The target is prephenate dehydratase from an unclassified Roseateles.

Target sequence: MSRSTSAPWARALAGRCIAHAESWEGGSVLSRHLGTQAQRQVCGSLDAVHAAVAQGDCAMGLLPLESSQEGMVNRSHDLLFAGGVKVVGELMHETTDGASTPTFVRYGLIAPTHHPSDGRDDRVMVAVVLPQRTGSLLDLLMPLAHRDIGIGHWCSRPARVEGWHYRFHFTLCALADSEDVQQALRDAASHCSELRLLGRFRAAWSR

Starting minibinder: SEQKGVIRVLGKFQLEIILQVTKLDDGSYRIRATSKSGTRARFDVSESGVEVTPLNADELDDDLQDFLDDLEAIV

Backbone model:
């Protein structure tokens, strides 16, 4: 569930649309978390959700990031890395599909740009591209460790565009505006072939 | 000299792994990892690969195994 705060963007979407994929029960997520005030665009694929937001056809979109059944949703993370959108929110949704065990899905809300900061974003989502070299991941993590910055929602993917590289997506569990986080990301970037900021947002789930 | 740090890694759906990372003078790494279940292991990372020493159980739990798999993919 969200951090018990209402979804403040629902009224900002009046007269505009939010894209979601038919196959991920986005309609149920939107009804529960945003109510009936936003128009909806049902898409046939995650790619279409991304395109609708990146091209400005919809103000926001809903991408599944992780499911208790499937783990990390690789296509959503590939689309985030491709660019054109940023993660501006996170939602957790429980669904029951006739199975004896409910499915939990963590969704990212995406928009064309970062939302204005109000000092309450406690997650920073990043992707890094690392060369295949002993210790490259650990070199990246040391600046975070020195500052006691936690990470979560880790996923790894091979990236073989120009040889053997690895791409990692993870989320810093820290205030996005803090100087410690900004300095840690600058230091971490010196150990990466590339570091991209995918989003900053408030966590859906808290202790 | 050695460089040390502690990383808290929140796994899937708020699982927590604590990593005590030490970078040794030869550029290799030693990681003492503790999962939320309390399972502990040591990973020694060098150019020859990753060496695993379980510390308080015969086998890694799923969270430490997942971390090991990611660590091995890049070293």
């Amino acid at each position: 569930m969200s951090r018990s705060t209402s979804a403040p963007w629902a009224r900002a979407l009046a007269g505009r649309c939010i894209a979601h994929a038919e196959s991920w029960e986005g309609g149920s997520v939107l009804s529960r978390h945003l109510g009936t005030q936003a128009q909806r665009q049902v898409c046939g694929s995650l790619d279409a959700v991304h395109a609708a937001v990146a091209q400005g056809d919809c103000a926001m979109g809903l991408l599944p990031l992780e499911s208790s059944q499937e783990g990390m949703v690789n296509r959503s993370h590939d689309l985030l890395f491709a660019g054109g959108v940023k993660v501006v929110g996170e939602l957790m949704h429980e669904t029951t599909d006739g199975a004896s065990t409910p499915t939990f899905v963590r969704y990212g809300l995406i928009a064309p740009t970062h939302h204005p900061s109000d000092g309450r974003d406690d997650r920073v989502m990043v992707a890094v591209v690392l060369p295949q070299r002993t210790g490259s991941l650990l070199d990246l993590l040391m600046p975070l460790a020195h500052r006691d910055i936690g990470i979560g929602h880790w996923c790894s993917r091979p990236a073989r565009v120009e040889g053997w590289h690895y791409r990692f997506h993870f989320t810093l569990c820290a205030l996005a505006d803090s100087e410690d986080v900004q300095q840690a990301l600058r230091d971490a970037a010196s150990h990466c072939s590339e570091l991209r900021l995918l989003g900053r947002f408030r966590a859906a789930w808290s202790r | 000299s050695e460089q040390k740090g502690v990383i808290r890694v929140l796994g899937k759906f708020q699982l927590e792994i604590i990593l005590q990372v030490t970078k040794l003078d030869d550029g290799s790494y030693r990681i003492r990892a503790t999962s939320k279940s309390g399972t502990r292991a040591r990973f020694d990372v060098s150019e020859s690969g990753v060496e695993v020493t379980p510390l308080n159980a015969d086998e890694l739990d799923d969270d430490l195994q997942d971390f090991l798999d990611d660590l091995e993919a890049i070293v």

All structures and effects described here were computed, and none has been confirmed by experiment.

## Variant 1: G5→I/Y29→I

The predicted interaction with the target suffered badly under G5→I/Y29→I. Binder Y29, on strand 3, had rested against the target's helical G135 and L138 and hydrogen-bonded to D139, while G5, on strand 1, only grazed the target. Isoleucine cannot supply that hydrogen bond, but the complex was too uncertain to blame either swap. The starting design remained the parent sequence.

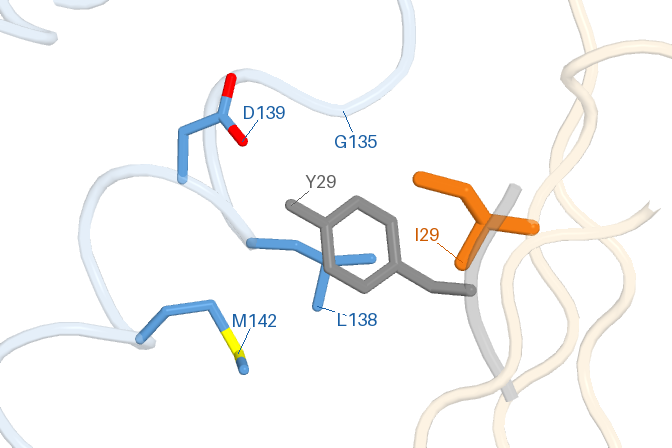
Y29→I near target G135, L138, D139 and M142, with the old side chain gray, the new one orange and target residues blue. Only one of the repeated predictions is pictured each time, with dashes for its possible hydrogen bonds; the text counts only contacts that most of the models share.

## Variant 2: Y29→A/D70→E

With Y29→A/D70→E, the modelled association was strongly disfavored relative to the parent sequence. Alanine removed the tyrosine's ring and hydroxyl, and glutamate lengthened a helix side chain that had hydrogen-bonded to target W154 and S156. Either could have mattered, and no reliable binding geometry emerged.

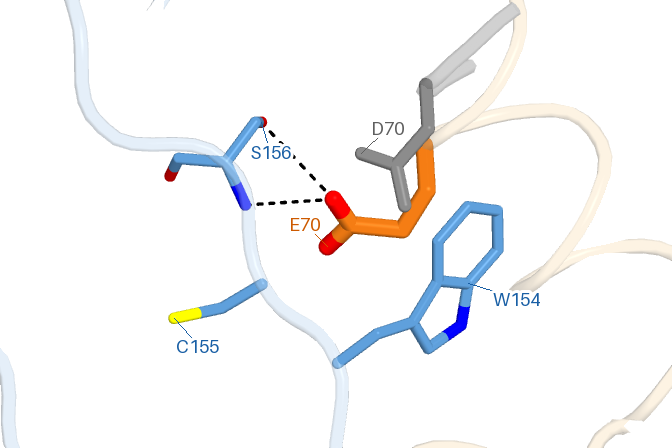
D70→E beside target W154, C155 and S156.

## Variant 3: L10→V/A73→Q

For L10→V/A73→Q, predicted binding held steady, and the parent sequence was kept. Binder V10 preserved strand 1's backbone hydrogen bonds to target I151 and H153, which need no particular side chain, and added contact with C173. On the helix, Q73 stayed against target Y166 but traded a backbone hydrogen bond there for a bond to S156.

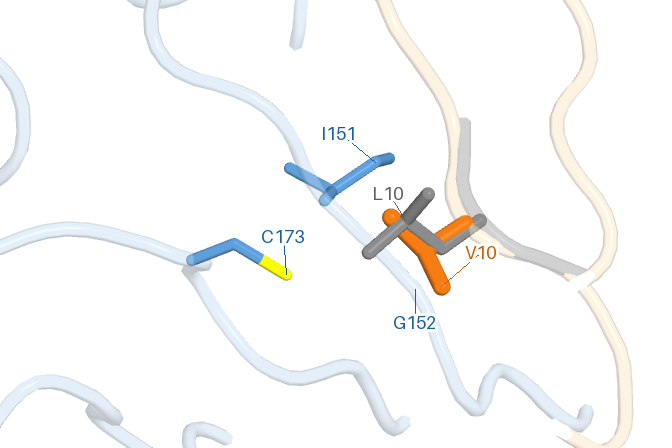
L10→V beside target I151, G152 and C173.

## Variant 4: Y29→K/V45→A

Y29→K/V45→A weakened predicted binding. Binder Y29 and V45, on strand 4, had both covered target L138. Lysine might in principle pair with target D139, but the combined swaps probably left too little hydrophobic cover. The binder could not be placed with confidence.

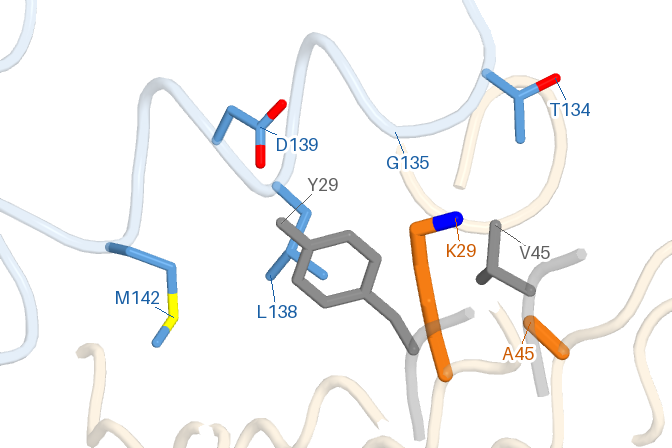
Y29→K/V45→A near target G135, L138 and D139.

## Variant 5: V21→I/I74→V

The V21→I/I74→V variant was predicted to be a far stronger binder and became the parent sequence. On strand 2, I21 kept the contact with target M142 using a larger side chain. Near the helix end, V74 gave up target L137, retained Y166 and F168, and gained a backbone hydrogen bond to R133. The smaller residue may have let the helix settle closer, though neither swap was tested alone.

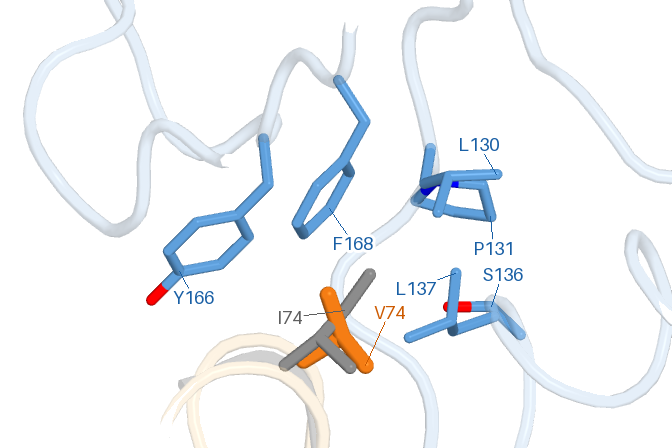
I74→V among target L137, Y166 and F168.

## Variant 6: V9→L/V74→A

Under V9→L/V74→A, computed binding was worse. Binder L9 made firmer contact with target I151, but A74 lost Y166 and the backbone bond to R133, keeping only F168. Alanine was probably too small for this aromatic patch.

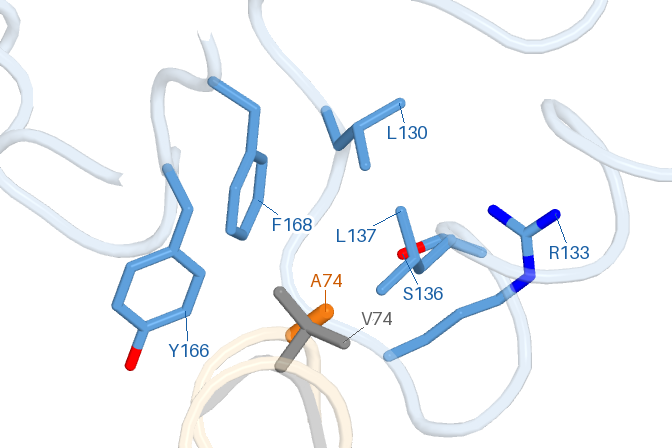
V74→A near target R133, Y166 and F168.

## Variant 7: G11→L/F13→S/V74→Q

The modelled interaction suffered with G11→L/F13→S/V74→Q. In the binder's loop, L11 only brushed target W154, and S13 surrendered nearly all of phenylalanine's contacts with E66, S67, S68, M92 and F104 through R106. Binder Q74 reached target L137 but lost Y166 and R133, and binder L71 left target L138. Any of these losses could have contributed.

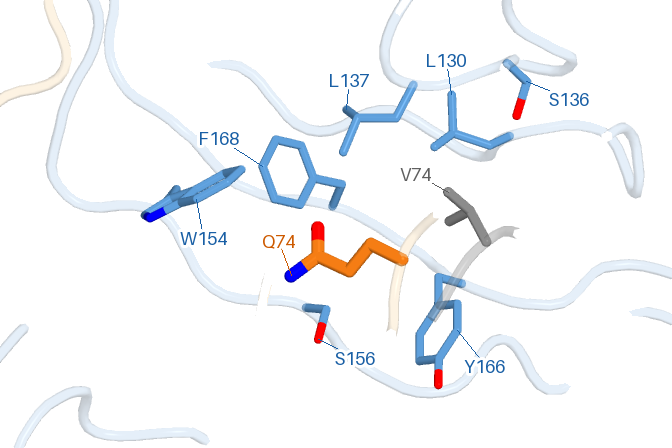
V74→Q among target L137, Y166 and F168.

## Variant 8: R8→V/L71→V

For the binder carrying R8→V/L71→V, predicted association was less favorable than for the parent sequence. Binder positions 8 and 10 both lost their backbone bonds to the target's strand, and the shorter V71 no longer reached target L138. Two separate parts of the interface had apparently loosened.

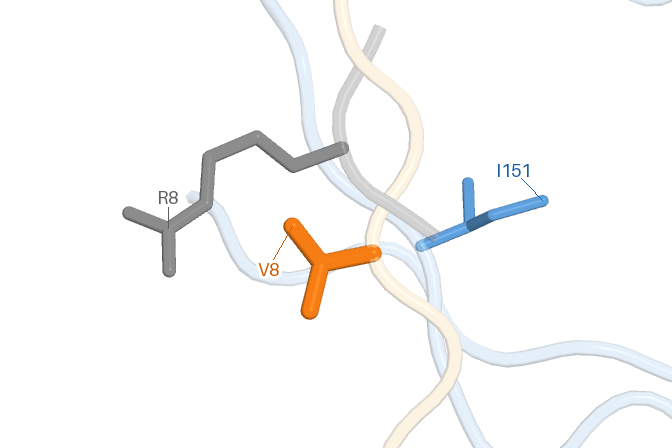
R8→V beside target I151.

## Variant 9: I7→M/V9→A/V45→I

For I7→M/V9→A/V45→I, predicted binding was lower. Binder M7 still lay among target L141, L144, A145 and I151, A9 met W154, and I45 stayed on L138. Binder V74 lost its bond to target R133, but L10 and K12 gained contacts, so the decline had no clear explanation.

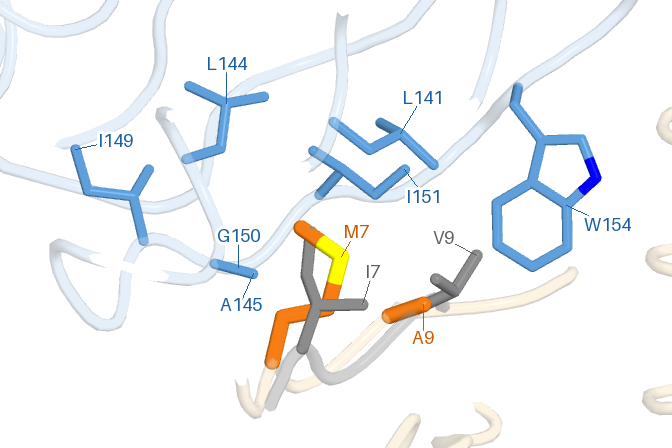
I7→M/V9→A near target L141, L144, A145, I151 and W154.

## Variant 10: K23→E/L71→V

K23→E/L71→V reduced the computed binding strength. Binder K23, on strand 2, had formed a salt bridge with target D139. Glutamate, carrying the same charge as aspartate, made no lasting contact. V71 again fell short of target L138, so charge reversal was only one plausible cause.

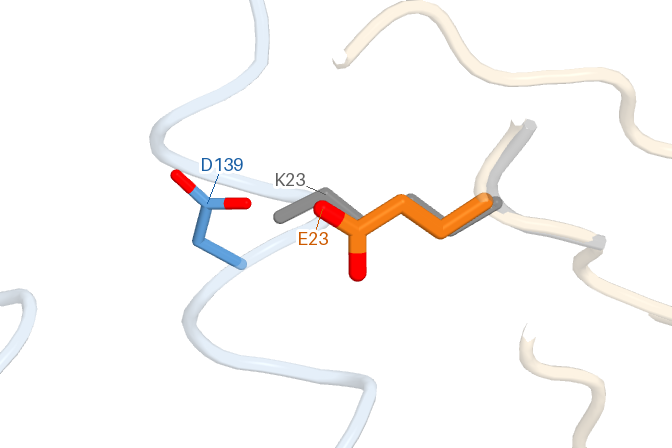
K23→E beside target D139.

## Variant 11: R8→N/I31→L

The R8→N/I31→L variant was modelled as a weaker binder than the parent sequence. Binder N8 kept the backbone bond to target I151, and L31, on strand 3, still touched L138. The contacts did not account for the loss.

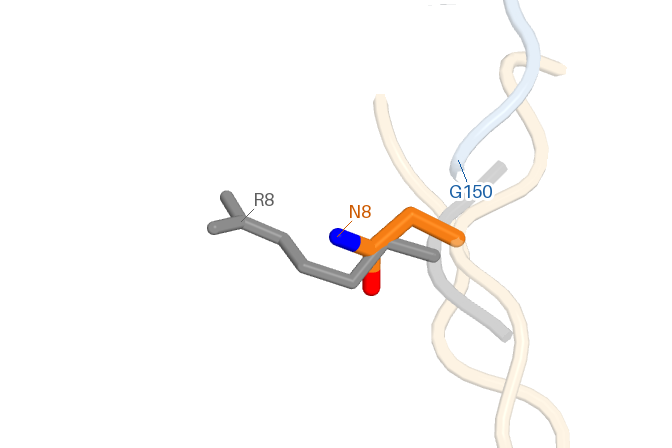
R8→N beside target G150.

## Variant 12: G11→P/V45→R/L71→M

Under G11→P/V45→R/L71→M, predicted binding was worse. Binder P11 stayed peripheral, and R45 and M71 both still met target L138. Binder Y29 lost target M142, while V75 gained a hydrogen bond to T134. A charge beside leucine or a stiffer loop may have been costly.

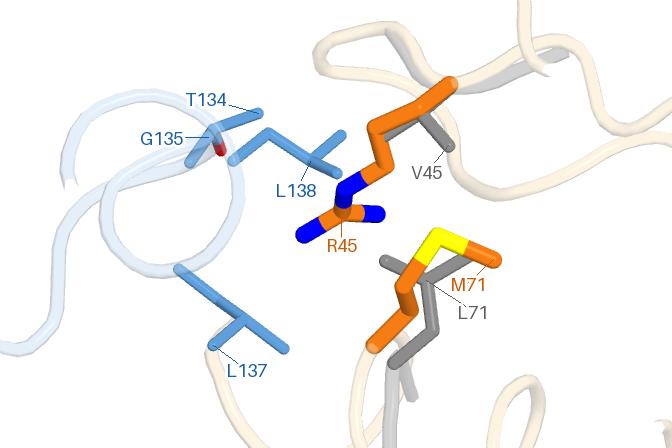
V45→R/L71→M near target T134, G135, L137 and L138.

## Variant 13: L10→I/F13→A/E47→Q

The predicted interaction was essentially unaffected by L10→I/F13→A/E47→Q, and the parent sequence stood. Binder I10 lost its backbone bonds to the target, A13 shed the ring's contacts, and loop residue Q47 remained marginal near target T134. The contacts left this tolerance unexplained, but it suggested that F13 was dispensable here.

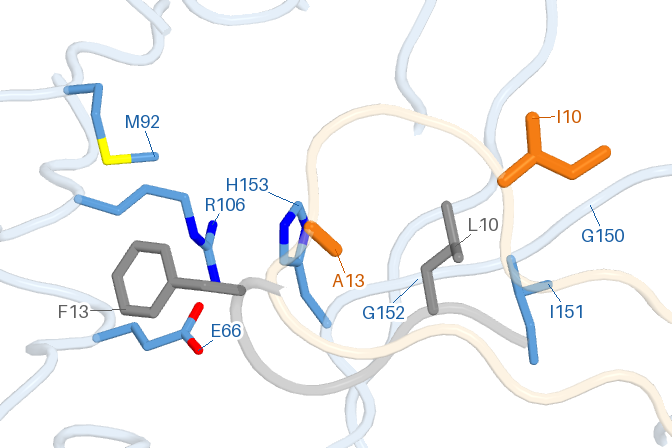
F13→A/L10→I near target E66, M92, R106, I151 and H153.

## Variant 14: V6→T/I7→L/K12→M

With V6→T/I7→L/K12→M, the modelled association was strongly favored, making this the new parent sequence. Binder T6 added a backbone bond to target A145, and L7 filled the same hydrophobic site as isoleucine. Where K12 had only grazed target E66, M12 spread across E66, S68, M92, F104, V105 and R106, a partly nonpolar surface that plausibly suits a flexible, uncharged chain.

Binder R8 also gained a salt bridge to target D148, and V74 a backbone bond to T134. The three swaps' contributions could not be separated.

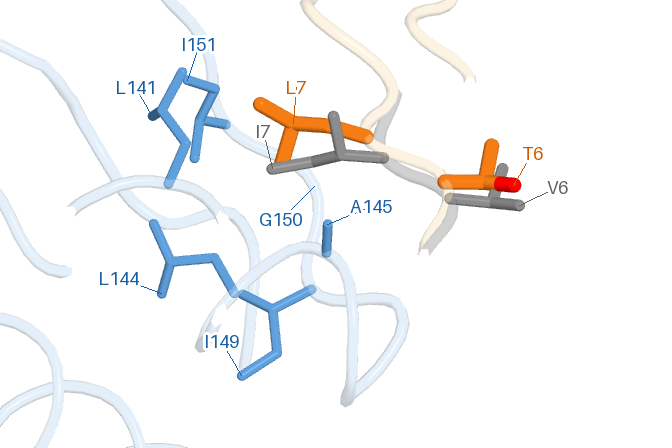
I7→L/V6→T near target L141, L144, A145 and I151.

## Variant 15: K4→M/F13→I

For K4→M/F13→I, computed binding dropped. Binder position 4 stayed marginal near target M142 and H146. I13 kept target F104 but lost S68 and M92, and binder V74 lost its bond to T134. Since alanine had been tolerated at 13 in another background, losing the ring may not have been the cause.

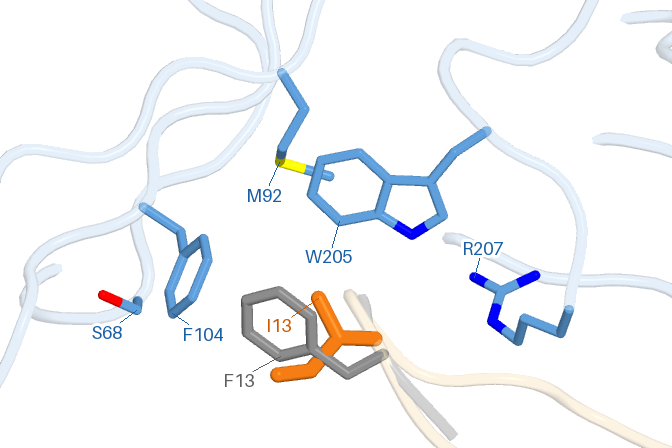
F13→I near target S68, M92 and F104.

## Variant 16: K4→R/L10→I

K4→R/L10→I had no appreciable effect on predicted binding and was not retained. Binder R4 made a backbone hydrogen bond to target H146, while I10 kept leucine's bonds to I151 and H153 and its contact with C173. Position 10 again tolerated a branched aliphatic residue.

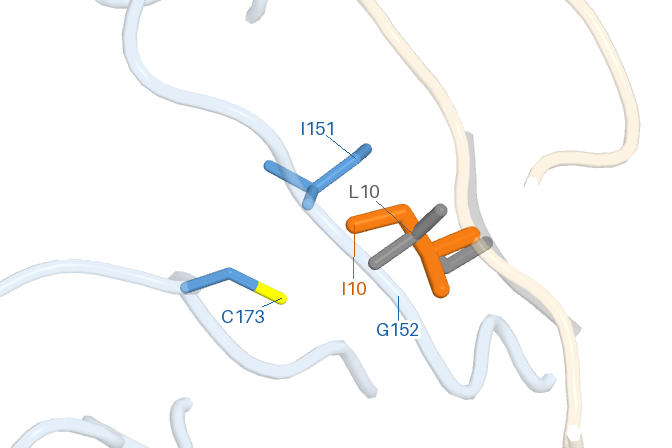
L10→I beside target I151, G152 and C173.

## Variant 17: E16→Q/D70→R

The E16→Q/D70→R variant was predicted to bind more strongly and replaced the parent sequence. Binder Q16, on strand 2, only skimmed target W154. R70 hydrogen-bonded to target S156 and the W154 backbone while lying against W154, C155 and F168, and binder V9 and F67 also gained contact with W154. Arginine's length and flat, charged tip probably suit this aromatic surface, although Q16 may have contributed.

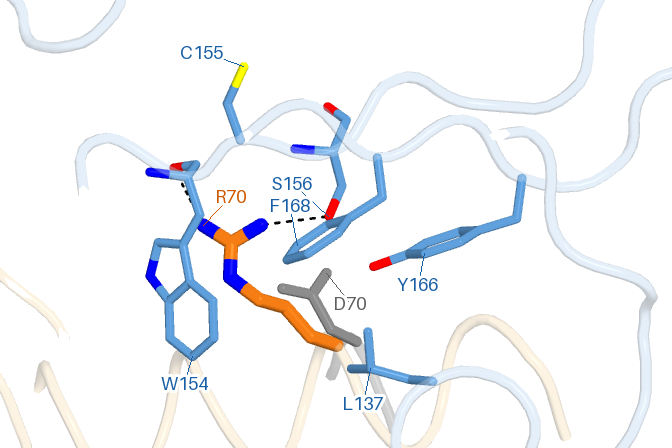
D70→R among target W154, C155, S156 and F168.

## What the target wants

The best design came from variant 17. It carried V6→T/I7→L/K12→M/E16→Q/V21→I/D70→R/I74→V and was predicted to bind far better than the start, with a confidently modelled interface.

Final sequence: SEQKGTLRVLGMFQLQIILQITKLDDGSYRIRATSKSGTRARFDVSESGVEVTPLNADELDDDLQDFLDRLEAVV

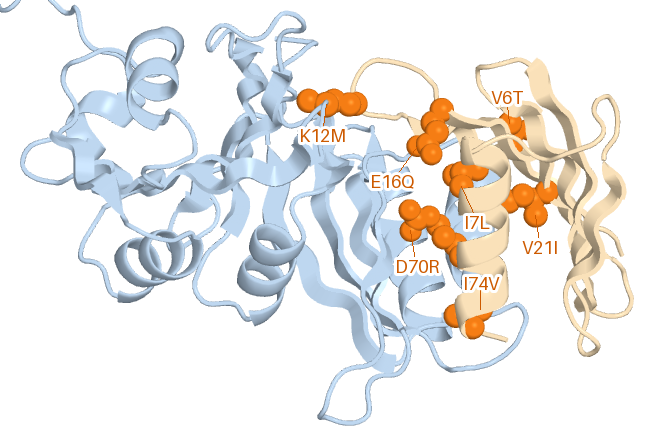
The final complex, with the target pale blue, the binder pale orange and side chains that differ from the start as orange spheres.

The predictions favor a binder whose first strand makes backbone bonds from positions 6, 8 and 10 to target A145, I151 and H153. They favor leucine at 7 against the target's L141, L144, A145 and I151, a branched aliphatic residue at 10, and methionine at 12 reaching M92 and F104.

Along the target's helix, they favor hydrophobic cover for L138 from binder Y29, I31, V45 and L71, with Y29 also hydrogen-bonding to D139 and I21 meeting M142. On the binder's helix, they favor arginine at 70 against target W154 and F168, and valine at 74, touching Y166 while its backbone bonds to R133 and T134.

Because every swap was tested in combination, the cautions are inferences. The predictions argue against replacing binder Y29, R8 or L71, putting an acid at 23, making 45 tiny or charged, and using alanine or glutamine at 74.